Designing a minibinder for hydroxyacylglutathione hydrolase GloC

The target is hydroxyacylglutathione hydrolase GloC from Bacteroidota.

Target sequence: MLKIKAFAFNPFQENTYVLHDETKECVIIDPGCFDTSEKLELTDFIAVNGLKPVKLLNTHCHIDHVLGNAYCKRNFGIELYAHKKDEPALRAVKAYASNYGFAGYEESEIDHYIDEGDVVQFGSTNLDVLFVPGHAPGHVAFYHADTKQLIGGDVLFRQSVGRTDLPGGDHNTLIKSIHEKLFTLNDDVEVFPGHGETTTIGYEKVYNPFCGLKR

Starting binder sequence: GKKEQIFNILIYRLGFRQALQPGSEEKVRKALKKLDLDDPDSIEKFAEEIKDLFPGVFTLAELRKIVRFVKKQ

A model of the two together, with the target as the first chain:
């Protein structure tokens, strides 16, 4: 049975996820840990639970989701999987990290490209990769169909959507991604977002003022 | 400077919440102008002001953490 642990890290309160199953293998998604205490909090959770990290994943490569990439690659000996179209965003972080107070940001590189229709495998778990651009040009989501759980990044939030005014963003593309890739999933699918609380596809179809199917 | 870092973080957070409106930057800069980073009472007053300016976006705890983060860098 897939288990999901969330940590809210950095001043943006970015949700870092550790997904693990009965095999004790795990993947780390969007590590936002920057301060030493945040890095230790992540590392201690993995150690206390006897987990074995095998892959590092990014839904997209905005600064708050990648702060801990280099640490995770080095500390756990794992490689980064992300969409090719977000590689320029990842490379750009070094140039502006200090504007947000992230002095000492350590750059990371994508080791493996993933795209629509790929499967990310760990332990006994398969995650379907969905390409959902709009917030970022290389945005993906990771879907576990057996448990109806989606790691959605910054696409769909409870009663909101990801911003589209950053470089490479496009509002119409984001809404299309939500309608065609997310709202076509089962209403019971639970969405684990890049920020804030979880939601469901069914709830957002009714109540989301930005992309909902009703008023 | 440190106040500009705080400004950048707050504006980025407002963008996430779809709370960025015309005048938001000016309101944040006005509050920052009054902030004394060496005075705990000033920091608390700043946090209260930002929370009130943008209801539902920040908690006081989050705002205190943002100022603390920037001061420690």
């Amino acid at each position: 049975m897939l288990k999901i642990k969330a940590f809210a890290f950095n001043p943006f309160q970015e949700n870092t996820y550790v997904l693990h199953d009965e095999t004790k293998e795990c993947v780390i998604i969007d590590p936002g840990c920057f301060d030493t205490s945040e890095k230790l909090e992540l590392t201690d959770f993995i150690a206390v639970n006897g987990l074995k990290p095998v892959k590092l994943l990014n839904t997209h490569c905005h600064i708050d989701h990648v702060l801990g990439n280099a640490y995770c690659k080095r500390n756990f000996g794992i490689e980064l999987y992300a969409h090719k179209k977000d590689e320029p965003a990842l490379r750009a972080v070094k140039a502006y990290a200090s504007n947000y107070g992230f002095a000492g940001y350590e750059e990371s590189e994508i080791d493996h490209y993933i795209d629509e229709g790929d499967v990310v495998q760990f332990g006994s778990t398969n995650l379907d990769v969905l390409f959902v651009p709009g917030h970022a040009p290389g945005h993906v989501a990771f879907y576990h169909a057996d448990t109806k759980q989606l790691i959605g990044g910054d696409v769909l939030f409870r009663q909101s959507v990801g911003r589209t005014d950053l470089p490479g963003g496009d509002h119409n593309t984001l809404i299309k991604s939500i309608h065609e890739k997310l709202f076509t999933l089962n209403d019971d699918v639970e969405v684990f977002p890049g920020h804030g609380e979880t939601t469901t596809i069914g709830y957002e179809k009714v109540y989301n003022p930005f992309c909902g199917l009703k008023r | 400077g440190k106040k500009e870092q705080i400004f950048n973080i707050l504006i980025y957070r407002l963008g996430f919440r779809q709370a960025l409106q015309p005048g938001s930057e000016e309101k944040v800069r006005k509050a920052l102008k009054k902030l004394d980073l060496d005075d705990p009472d000033s920091i608390e007053k700043f946090a209260e002001e930002i929370k009130d300016l943008f209801p539902g976006v920040f908690t006081l705890a989050e705002l205190r953490k943002i100022v603390r983060f920037v001061k420690k860098q």

Every structure and binding effect described here comes from computation, not measurement.

1. What does F69I, in the binder's fourth helix, do? Predicted binding becomes far weaker. F69 rests against the target's P11, F34, G101 and F102, and with isoleucine the model cannot place the binder reliably. A smaller, branched side chain probably cannot cover this patch as a flat ring does. The starting design remains the baseline, which changes only when a substitution outperforms it.

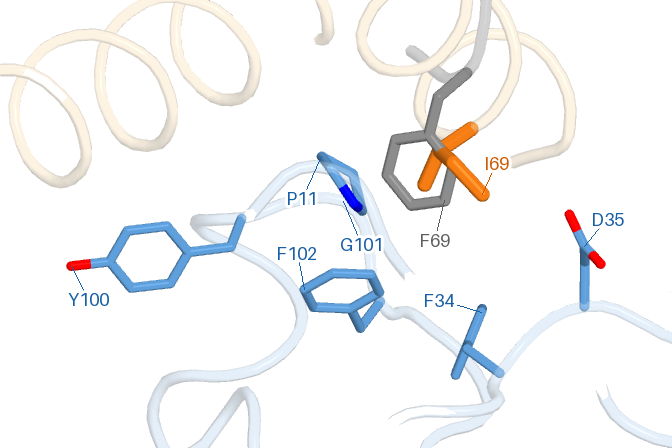
F69I, with the old side chain in gray, the new one in orange, and target residues including P11, F34, G101 and F102 in blue. In every panel, a dashed line is a polar contact in that particular model; the text follows the consensus of the predictions, so the two can differ.

2. How does Q18N, in a binder loop, fare? It performs about the same in silico and is not kept. Q18 hydrogen-bonds to the backbone of target V161 and G162, while the shorter asparagine bonds to target S160. Both lie against target F210, so one polar anchor seems to stand in for another.

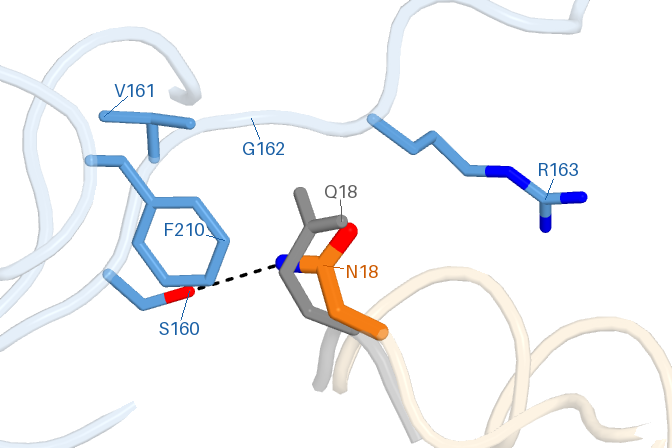
Q18N beside target S160, V161, G162 and F210.

3. Does E4D, in the first helix, make a difference? Predicted binding is essentially unchanged, so E4 stays. Both acidic side chains only graze target N99, which may be why length matters little.

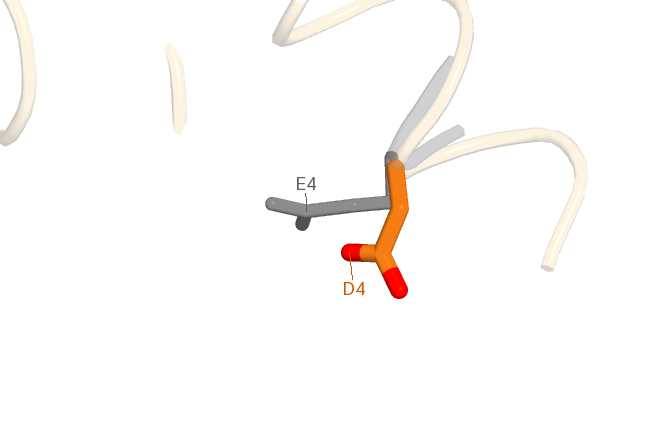
E4D, with no target residue near enough to be drawn.

4. What about I9V, further along that helix? By the model, this design is far less likely to bind. I9 touches the target's P11, F12 and Y100, but valine, one carbon smaller, no longer reaches P11. Filling this hydrophobic patch appears to matter a great deal.

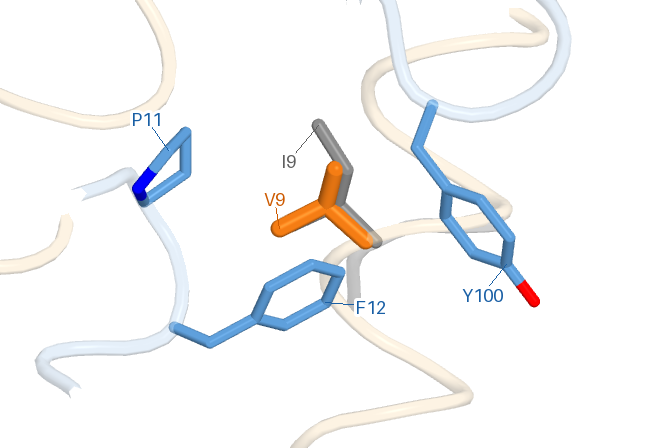
I9V with target P11, F12 and Y100.

5. What follows from E62M in the fourth helix? It underperforms the baseline in silico. E62 only brushes target Q13, and methionine finds no lasting partner. Elsewhere, binder R13 gains contact with target Q13, while binder Q18 loses its backbone partner, target V161. The cost may be indirect, as the contacts at position 62 explain little.

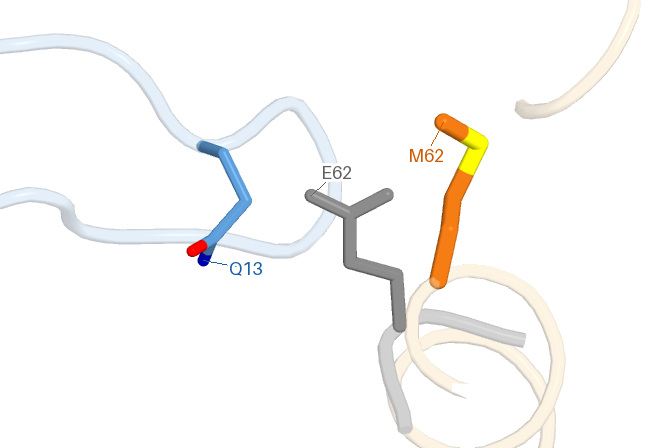
E62M near target Q13.

6. How does F69Y compare with the baseline? Predicted binding is weaker. Tyrosine keeps the contacts with target P11, F34 and F102, but trades G101 for D35. The ring seems to preserve most of the fit, while the added hydroxyl may shift it from its best position.

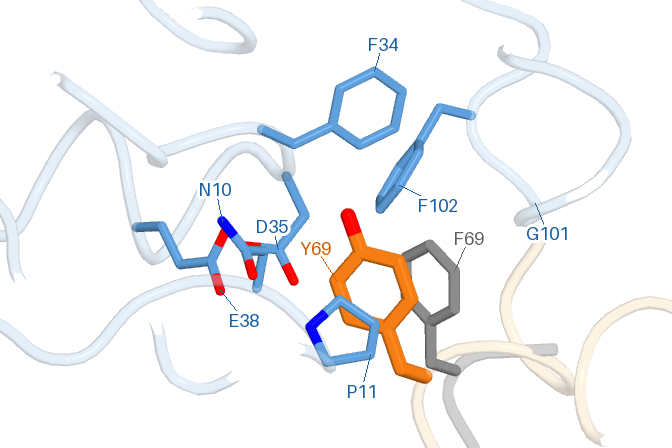
F69Y among target P11, F34, D35, G101 and F102.

7. What happens with I9M? The design is less likely to bind, by the model. Methionine meets the same target residues as isoleucine: P11, F12 and Y100. Nearby, binder Y12 gains a hydrogen bond to target D64 but loses target L166. A longer, more flexible chain may fit less snugly and disturb its neighbour.

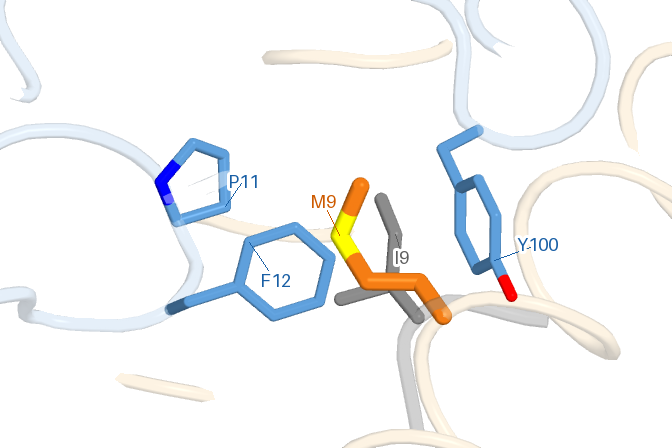
I9M against target P11, F12 and Y100.

8. Where does Y12I, in the first helix, leave the design? It underperforms in silico. Y12 lies against target F12, Y100 and L166, and its backbone hydrogen-bonds to target R163. Isoleucine retains only F12 and Y100, although binder F16 picks up contact with R163. The reach of the tyrosine ring is probably what is missed.

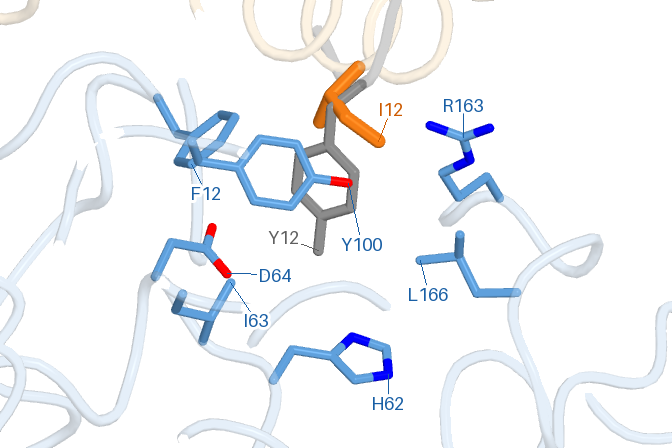
Y12I with target F12, Y100, R163 and L166.

9. What is the effect of I9W? Predicted binding is much weaker. Tryptophan keeps isoleucine's partners, adds target F102 and hydrogen-bonds to the backbone of target Y100. However, binder Y12 loses target L166, and binder R13 loses target F12. The bulky ring may push its neighbours away, so extra contacts at one position need not help the whole interface.

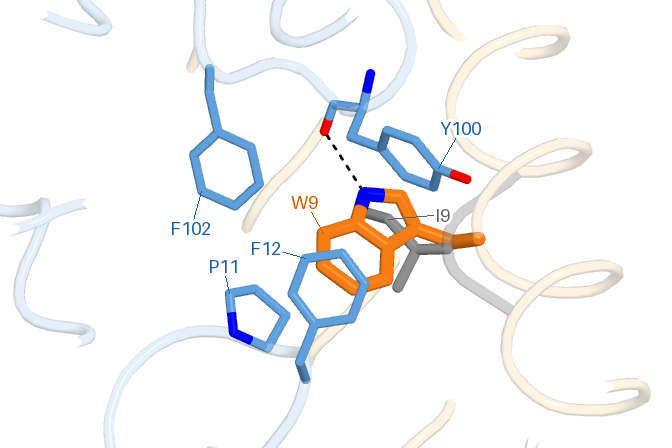
I9W among target P11, F12, Y100 and F102.

10. How does the model judge E62N? It finds the design less likely to bind. The faint contact with target Q13 disappears, binder Y12 swaps target L166 for D64, and binder Q18 again loses its bond to target V161. Both substitutions at position 62 remove a negative charge, hinting at an indirect role for glutamate.

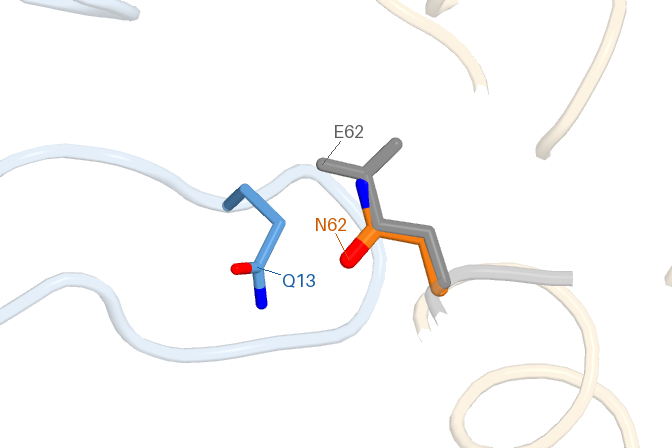
E62N near target Q13.

11. What does F69N bring? It underperforms by a wide margin in silico. As in round 1, no dependable bound structure emerges. A small polar amide is presumably a poor replacement for the ring that covers target P11, F34, G101 and F102.

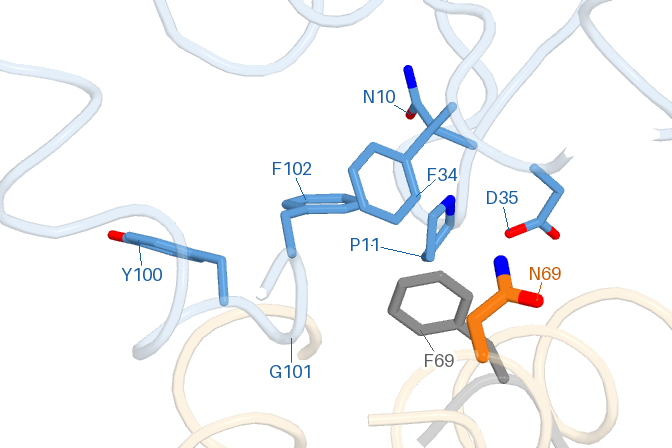
F69N with target P11, F34, G101 and F102.

12. Does Q73N, at the binder's C-terminus, change anything? Predicted binding is stronger, and this becomes the baseline. Glutamine rests on target G101, whereas asparagine lightly skims target F34, D35, G101 and A103. Binder F69 also gains contact with D35. The shorter side chain may let this end settle better, though such faint contacts are thin evidence.

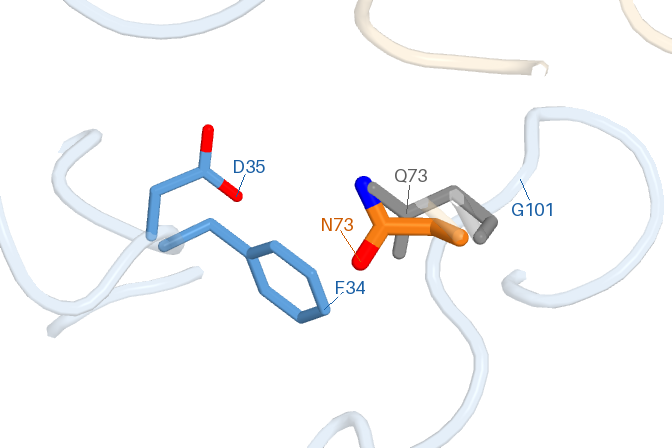
Q73N beside target F34, D35 and G101.

13. What comes of R13E in the first helix? The design is far less likely to bind, by the model. Glutamate still touches target F12, but loses arginine's hydrogen bond to the backbone of target P11 and puts a negative charge near target D64. Binder Q18 also lets go of target V161 and F210, and binder F69 of target D35. Uncompensated charge repulsion is a plausible cause.

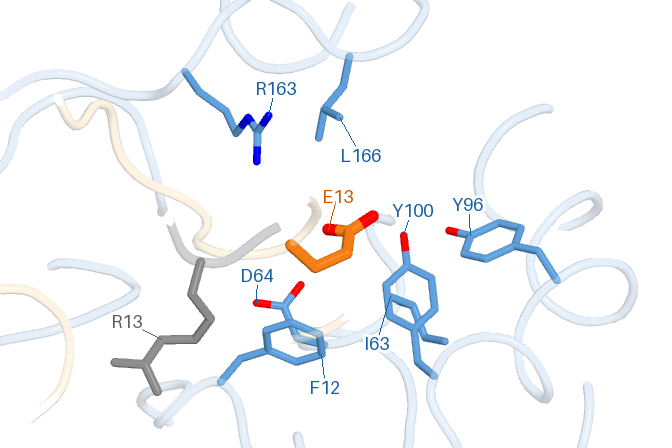
R13E, with the old binder laid onto the new pose, near target F12, D64 and R163.

14. How does Q5I, early in the first helix, perform? It outperforms the baseline in silico and is carried forward. Isoleucine gives up a hydrogen bond to the backbone of target S98 but stays against target Y100 and G101. Binder Q18 also gains a bond to the backbone of target G162. Nonpolar packing beside Y100 may be worth more than the lost bond, for which water competes.

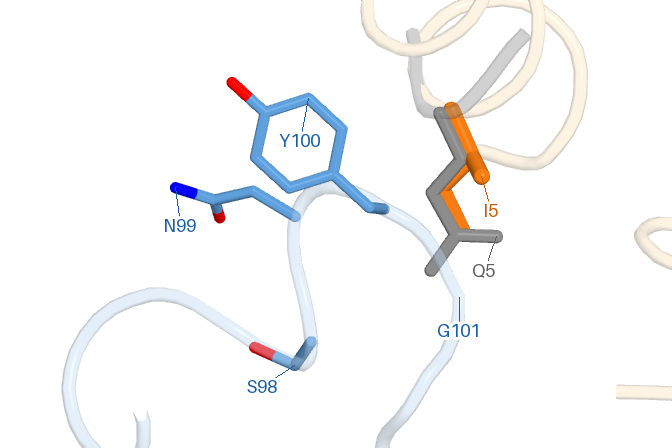
Q5I with target S98, N99, Y100 and G101.

15. What does K72Y do in the fourth helix? Predicted binding is weaker, so K72 stays. Lysine forms a salt bridge with target D35, while tyrosine holds no stable contact. Binder F16 also shifts from target F12 to F157, and binder Q18 loses its bond to target G162. Losing the charge pair is the simplest explanation.

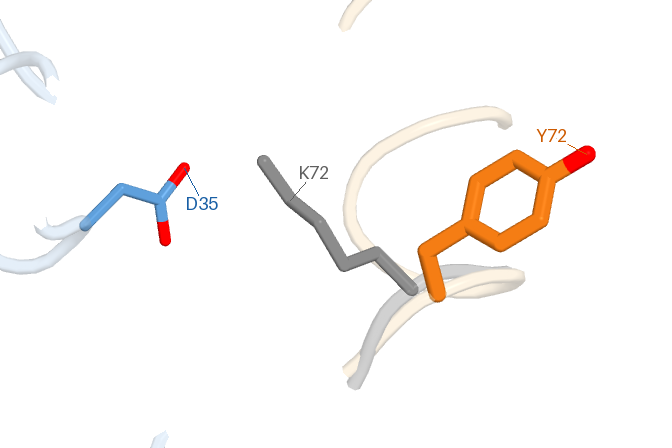
K72Y beside target D35.

16. How does R13M turn out? By the model, the design is more likely to bind, and it becomes the baseline. Methionine stays against target F12 without arginine's bond to target P11. Binder F16 loses target F12, and binder Q18 its bond to target G162, so the contacts do not explain the gain. A neutral, hydrophobic chain may simply suit F12, suggesting that round 13 suffers more from glutamate's charge than from the missing bond.

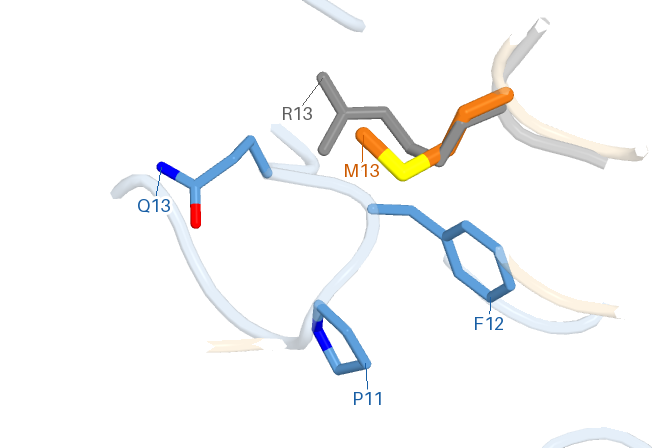
R13M with target P11, F12 and Q13.

17. What is the result of F16D in the first helix? It outperforms the baseline in silico and is kept. Phenylalanine's packing against target F157, R163 and H195 gives way to a salt bridge with R163. Aspartate also sits near the negative charge of target D64, but here pairing with arginine apparently outweighs the repulsion.

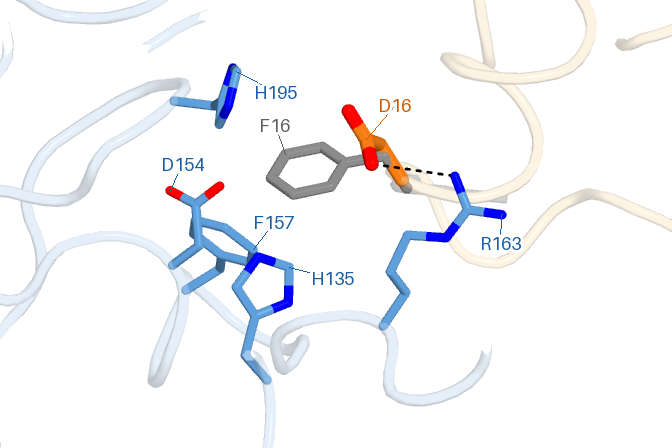
F16D among target F157, R163 and H195.

The best design combines Q5I, R13M, F16D and Q73N. Its predicted binding is far stronger than that of the starting design, and its interface is modelled with confidence.

Final binder sequence: GKKEIIFNILIYMLGDRQALQPGSEEKVRKALKKLDLDDPDSIEKFAEEIKDLFPGVFTLAELRKIVRFVKKN

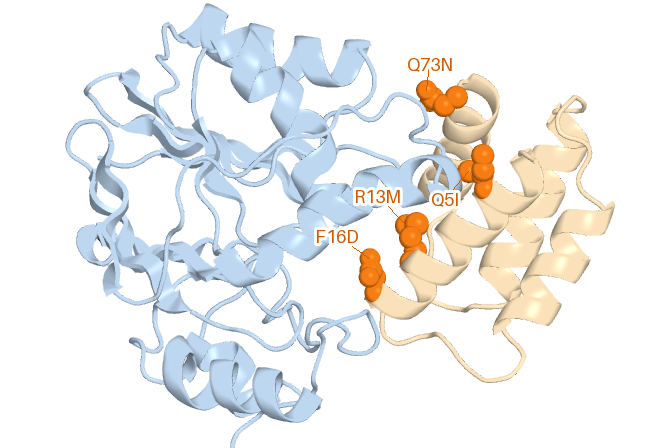
The final complex, with the target in pale blue, the binder in pale orange and the side chains that differ from the start as orange spheres.

The predictions favor a first helix that presents a largely hydrophobic face to the target's P11, F12 and Y100. On the binder, that means isoleucine at 5 and 9, tyrosine at 12 and methionine at 13. Position 9 is especially selective, with smaller, more flexible and bulkier replacements all underperforming in silico. In the fourth helix, phenylalanine is preferred at 69, against target P11, F34, G101 and F102.

Around this core, the model favors polar side chains with matching partners. Binder D16 pairs with target R163, and binder K72 appears valuable for pairing with target D35. In the final complex, binder N73 hydrogen-bonds to D35 as well, while binder N8 and Q18 bond to the target backbone at N99 and V161, respectively.

The predictions argue against removing the binder's rings at 12 and 69, adding a hydroxyl at 69, placing a negative charge at 13, or neutralizing E62 or K72. Shortening the side chain at 4 or 18 makes little computed difference.